# Variants of a minibinder against a nuclear transport factor 2 family protein

Our target is a nuclear transport factor 2 family protein from Actinomycetes.

Target sequence: MSGTWPGDRQQIVDVVARYCRSIDRRDFALLRTCYHPDATEHHTGFSGSVDEYVDWLRLALSRYAGTHHMLGQQLVDIDGDVARCESYGTATHWVGSNSDPKWDYTTGFRYVDRMERRDGHWRIAERIAVRDFSRSDAGRFRAKEGAGPSGSAAADDPLYHLPGWPPAARAEKGSR

Starting binder: MTEEERKMTTVEYYRKLNRERRERKDAEFYERFHDNEEAMELYEKVMNGEATDEERKEFAEKYPEAYDLAVEFWIEMYSF

Predicted structure:
Amino acid sequence: MSGTWPGDRQQIVDVVARYCRSIDRRDFALLRTCYHPDATEHHTGFSGSVDEYVDWLRLALSRYAGTHHMLGQQLVDIDGDVARCESYGTATHWVGSNSDPKWDYTTGFRYVDRMERRDGHWRIAERIAVRDFSRSDAGRFRAKEGAGPSGSAAADDPLYHLPGWPPAARAEKGSR
Amino acid sequence: MTEEERKMTTVEYYRKLNRERRERKDAEFYERFHDNEEAMELYEKVMNGEATDEERKEFAEKYPEAYDLAVEFWIEMYSF
Repeated sequence: MSGTWPGDRQQIVDVVARYCRSIDRRDFALLRTCYHPDATEHHTGFSGSVDEYVDWLRLALSRYAGTHHMLGQQLVDIDGDVARCESYGTATHWVGSNSDPKWDYTTGFRYVDRMERRDGHWRIAERIAVRDFSRSDAGRFRAKEGAGPSGSAAADDPLYHLPGWPPAARAEKGSR
Repeated sequence: MTEEERKMTTVEYYRKLNRERRERKDAEFYERFHDNEEAMELYEKVMNGEATDEERKEFAEKYPEAYDLAVEFWIEMYSF
């Protein structure tokens, strides 16, 4: 961004996108930034505070070698400092480097979020995550060793090692 | 939604739904496989996210029908 603030809608949809990144990269510090401190999270298998959700996610995600959350259409209704954001998406999960059609699956989901703007920042105040469908992805190919750049659910993902990002900063050489 | 459910907090309501879902699946698994102690133990580990890769392979090889149901139930119970 060239230094201008995004509009309210763009800020709201960016929060949901950062949530999806946080799950797929296991970046729980980033995940917490998506929520207000008093927010609640509700979906299949979990309901509670953000702190409880992070603890639950550490266990629940540990069995997957990876996940891939892809957002689709988002419908945002804003009224002052409160908004409703409905986000459609799919999430694909896999348990290992080889296909396991029993455990590898895709969920069609919606996030139904009450968003609140506090101190200039839009964040999730309450989320209800809806599963609209699930299906197994038998025979699906995952990244092969040596097939080019590979993703990771960890800090070695190319997101964190993109050449030229951040843009070169003036070298710090101490006081001269 | 019952009258009692309308009086719950959102957290209480979804925790109740999640507990009831798990209980129904556990009951269905028990009804079919209760005489197989090892499958019951492996099922619990799978449903709690505690089964190792080795345990899942053992489950699938020794008790393929029970394993298939356990996996189906786990996938139905959890999302992110």

Every structure and every change in binding we discuss is computed, and none has been measured.

## V11H, Y67W and M77Q

If we introduce V11H, Y67W and M77Q, what we see is looser predicted binding. His11 gains a hydrogen bond to target Ser47 but gives up valine's packing against Thr40 and Gly48. Trp67 rests against target Trp103 without the hydrogen bond that tyrosine makes, and Gln77 loses a backbone hydrogen bond to target Gly45. Any of these could matter, so we cannot single out one mutation.

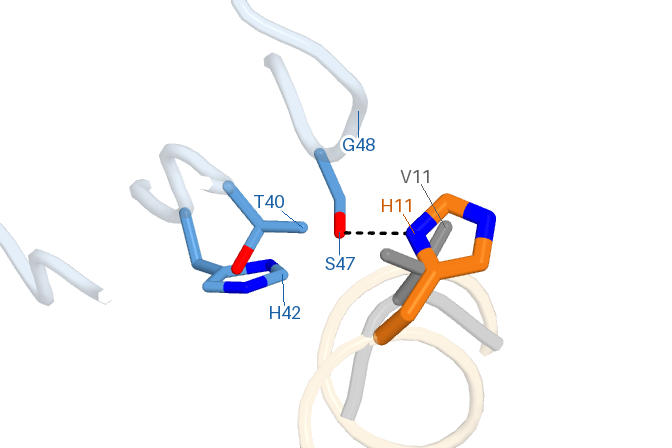
V11H beside target Thr40, His42, Ser47 and Gly48, with the old side chain gray, the new one orange and target residues blue. In every panel, a dashed line is a polar contact in that particular model; the text follows the consensus of the predictions, so the two can differ.

## Y14A

Introduced into the running best, still our starting design, Y14A produces a predicted loss in binding. The tyrosine ring, on the binder's second helix, lies against target His42, whereas alanine only grazes Ser47. Binder Thr10 and Val11 also lose touch with His42, which suggests that the ring supports this whole patch.

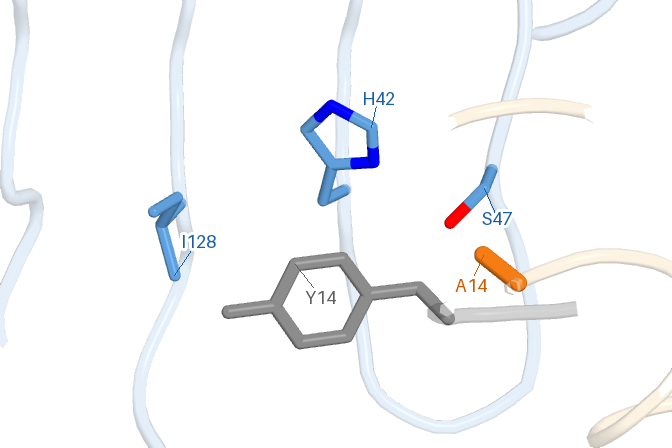
Y14A with target His42, Ser47 and Ile128.

## N18E, A51L and Y67M

It seems that N18E, A51L and Y67M together are unfavorable to modelled binding. Asn18 hydrogen-bonds to the target backbone at His43 and Gly45, and glutamate keeps only the Gly45 bond. Leu51, in a loop, adds a backbone hydrogen bond to target Arg63, while Met67 trades tyrosine's hydrogen bond to target Trp103 for simple packing. The lost bonds may outweigh the new one.

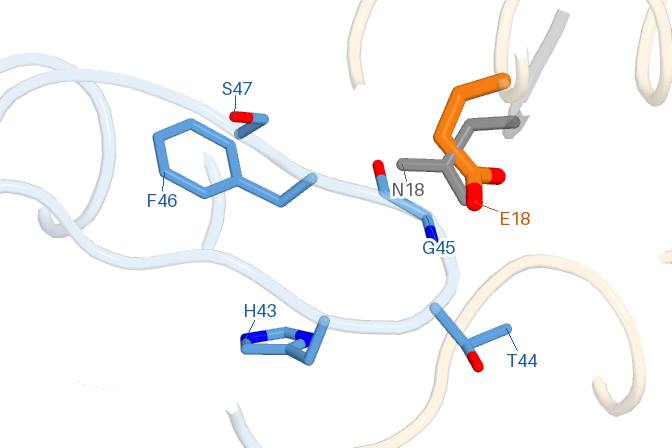
N18E along the target segment from His43 to Ser47.

## E76A

Following E76A, we expect the target to be bound about as well as by the running best. This position on the fifth helix reaches target Arg131 through a backbone hydrogen bond, which alanine also makes. The acidic side chain appears dispensable, but with no gain we keep the starting design.

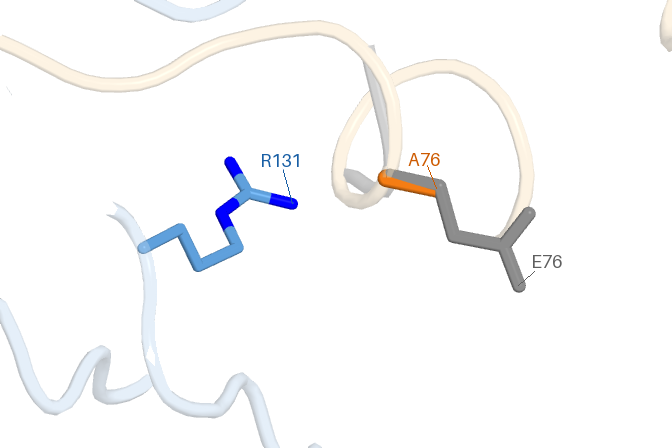
E76A next to target Arg131.

## Y14F, R21K and F80V

The variant carrying Y14F, R21K and F80V is predicted to bind more tightly than the running best. Phe14 keeps a ring against target His42 and adds contact with the nonpolar Ile128. Arg21 only brushes target Thr44, while Lys21 sits near the like-charged target Arg131, hardly an obvious benefit.

At the binder's C-terminus, Val80 touches fewer residues than phenylalanine but retains target Trp56, Leu57 and Leu61. Its backbone hydrogen bonds move from target His69 and Tyr111 to His93 and Tyr105, and binder Ser79 gains one to target Arg131. Perhaps a smaller side chain lets the tail settle better, though we cannot separate the three effects. All three mutations go forward in the new running best.

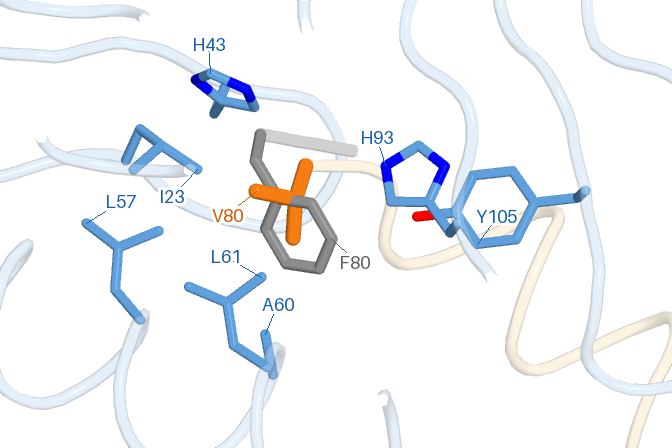
F80V among target residues including Leu57, Leu61, His93 and Tyr105.

## T10P

T10P, applied to this binder, yields a design computed to be equivalent to the running best. Threonine rests on target His42, while proline only skims His42, Ser47 and Glu126. That packing apparently contributes little, and Thr10 stays.

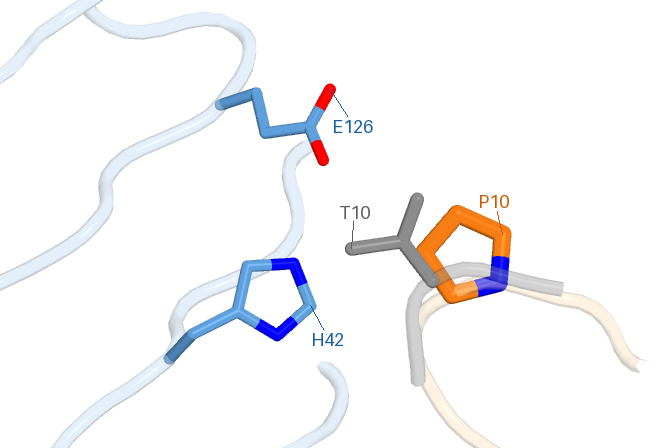
T10P near target His42 and Glu126.

## T10Q, Y67M and I75F

If we bring in T10Q, Y67M and I75F, we see weaker binding in the prediction. Gln10 still contacts target His42, and Phe75 adds target Lys102 to isoleucine's partners, Trp103 and Tyr105. Met67, however, has no hydroxyl and loses the hydrogen bonds to target Asp100 and Trp103. That is a plausible cost, although the bulkier residue at 75 could share the blame.

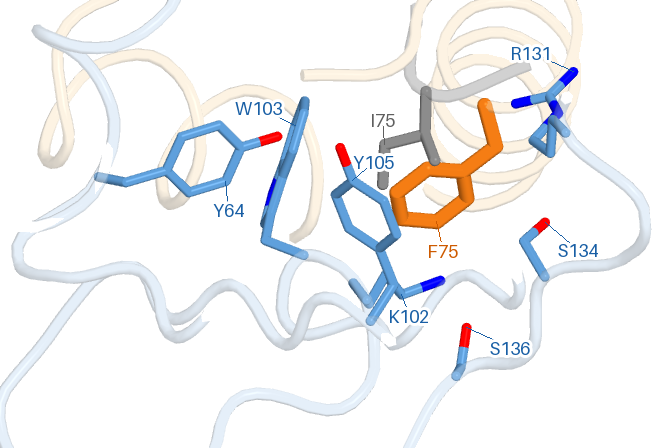
I75F with target residues including Lys102, Trp103, Tyr105 and Arg131.

## K21Q, I75Y and V80L

Introduced into the running best, K21Q, I75Y and V80L produce a large predicted loss in binding. Gln21 removes the charge near target Arg131 and makes no lasting contact. Tyr75 loses both the packing against target Trp103 and the backbone hydrogen bond to Arg131. Leu80 keeps valine's hydrophobic partners but drops its bond to target His93. Binder Val46 and Arg56 also come away from Trp103, so the larger side chains may be shifting the fit.

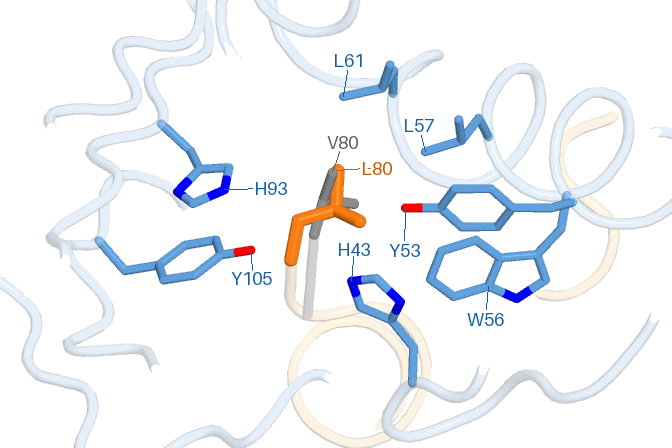
V80L among target residues including Trp56, Leu57, Leu61, His93 and Tyr105.

## F14H

It seems that F14H is inconsequential for predicted binding. Histidine still lays a flat ring against target His42, although it misses Ile128. We can infer that the ring matters more than the extra reach. Phe14 remains in the running best.

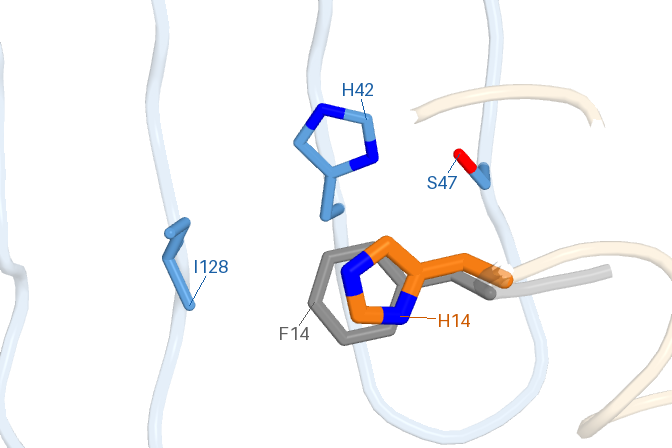
F14H with target His42, Ser47 and Ile128.

## N18M

Following N18M, the target is predicted to be held about as well as before. Asparagine's hydrogen bond to the backbone of target Gly45 gives way to methionine lying along Gly45, Phe46 and Ser47. Broader packing may compensate for the missing bond, and we keep Asn18.

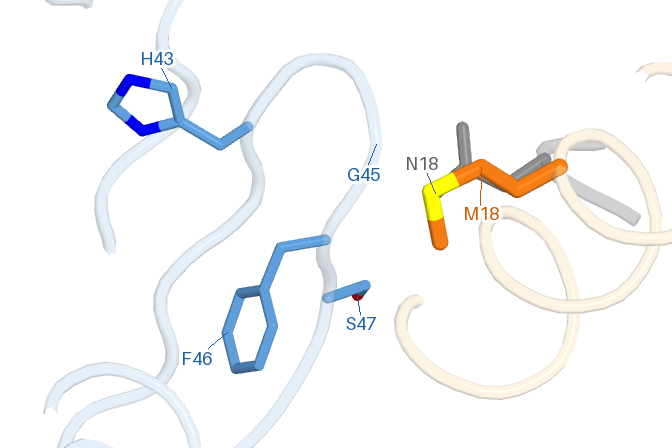
N18M beside target His43, Gly45, Phe46 and Ser47.

## F14T

The F14T variant binds less tightly than the running best in the model. Threonine touches target Ser47 but reaches neither His42 nor Ile128. Think back over this position: tyrosine, phenylalanine and histidine all cover His42, while alanine and threonine leave it and fare worse. An aromatic ring seems to be what this site prefers.

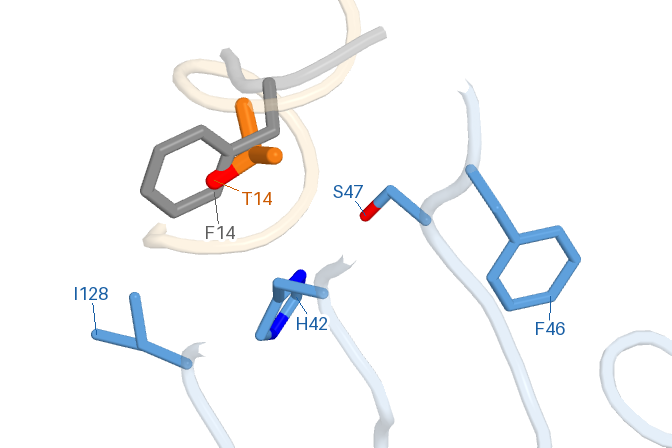
F14T with target His42, Phe46, Ser47 and Ile128.

## W74I

W74I, applied to the running best, yields a looser predicted binder. Tryptophan, on the fifth helix, spans target Ala60, Tyr64 and Trp103. Isoleucine keeps only Trp103 of these and adds Arg63. Its small, branched side chain probably cannot cover the surface that the broad indole ring does.

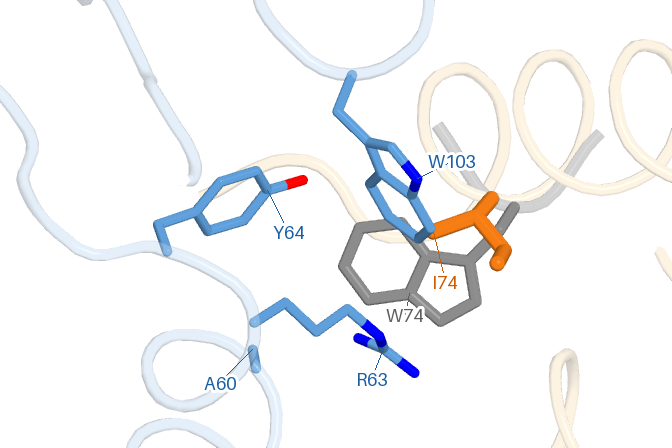
W74I among target Ala60, Arg63, Tyr64 and Trp103.

## R56L

If we introduce R56L, what we see is tighter predicted binding. Arg56, on the binder's fourth helix, lies against target Trp103 but also brings its positive charge close to target Arg63. Leucine keeps the Trp103 contact with no charge, so relief from repulsion is a likely explanation. Binder Trp74 also exchanges target Tyr64 for Leu59. We carry R56L into the new running best.

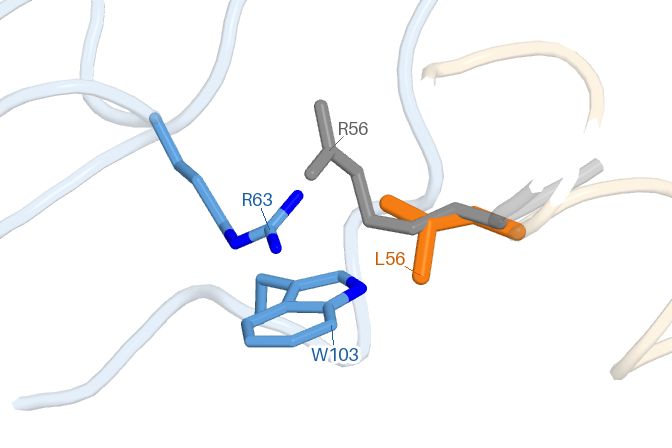
R56L beside target Arg63 and Trp103.

## A51E, Y67Q and W74Q

Introduced together, A51E, Y67Q and W74Q produce a large loss in computed binding. Glu51 forms a salt bridge with target Arg63, which alanine scarcely reaches. But Gln67 bonds to target Lys102 in place of Asp100 and Trp103, and Gln74 lets go of target Leu59 and Ala60, as does binder Tyr78. The salt bridge apparently cannot make up for removing two aromatic side chains.

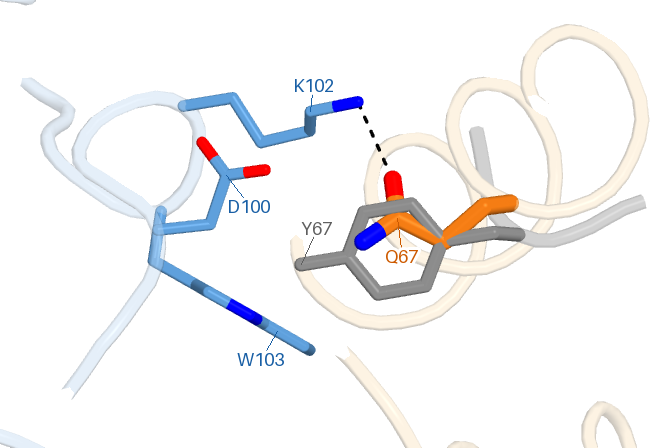
Y67Q with target Asp100, Lys102 and Trp103.

## L56K

It seems that L56K, placed in the running best, is strongly unfavorable to predicted binding. Lysine still touches target Trp103, but binder Tyr67 and Asp68 lose their packing against target Lys102, and binder Trp74 leaves target Leu59. Restoring a positive charge to this region may be the problem, as we suspect for arginine. Lysine shows no close approach to target Arg63, though, so the contacts do not fully explain the size of the loss.

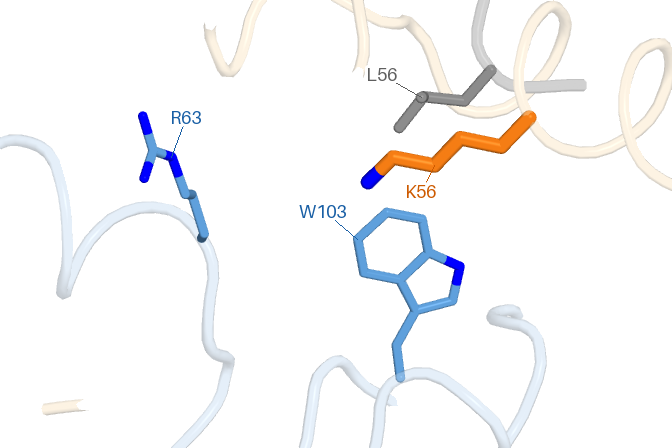
L56K beside target Arg63 and Trp103.

## What this target wants from a binder

Our best design overall carries Y14F, R21K, R56L and F80V, and it is predicted to bind far better than the start.

Final sequence: MTEEERKMTTVEYFRKLNREKRERKDAEFYERFHDNEEAMELYEKVMNGEATDEELKEFAEKYPEAYDLAVEFWIEMYSV

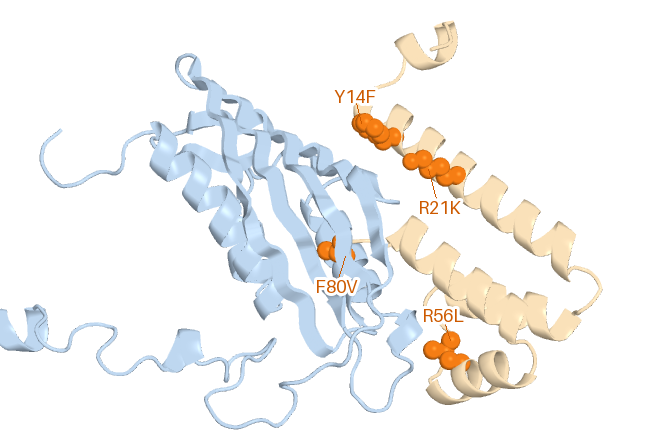
The whole final complex, with the target pale blue, the binder pale orange and the side chains that differ from the start as orange spheres.

The predictions favor an aromatic ring at binder position 14 against target His42, an uncharged, hydrophobic leucine at 56 against Trp103, and a broad tryptophan at 74 across Leu59, Ala60 and Trp103. Single mutations support each of these choices.

With less certainty, because the mutations come in groups, they favor tyrosine at binder position 67 for hydrogen bonds to target Asp100 and Trp103. They also lean toward compact hydrophobic residues near the tail: Ile75 against target Tyr105, and Val80 against target Trp56, Leu57 and Leu61. Binder positions 10, 18 and 76 each tolerate the one substitution tested alone.

The predictions steer us away from small side chains at 14, a positive charge at 56 and a smaller residue at 74, and more tentatively from replacing Tyr67 or adding bulk at 75 and 80.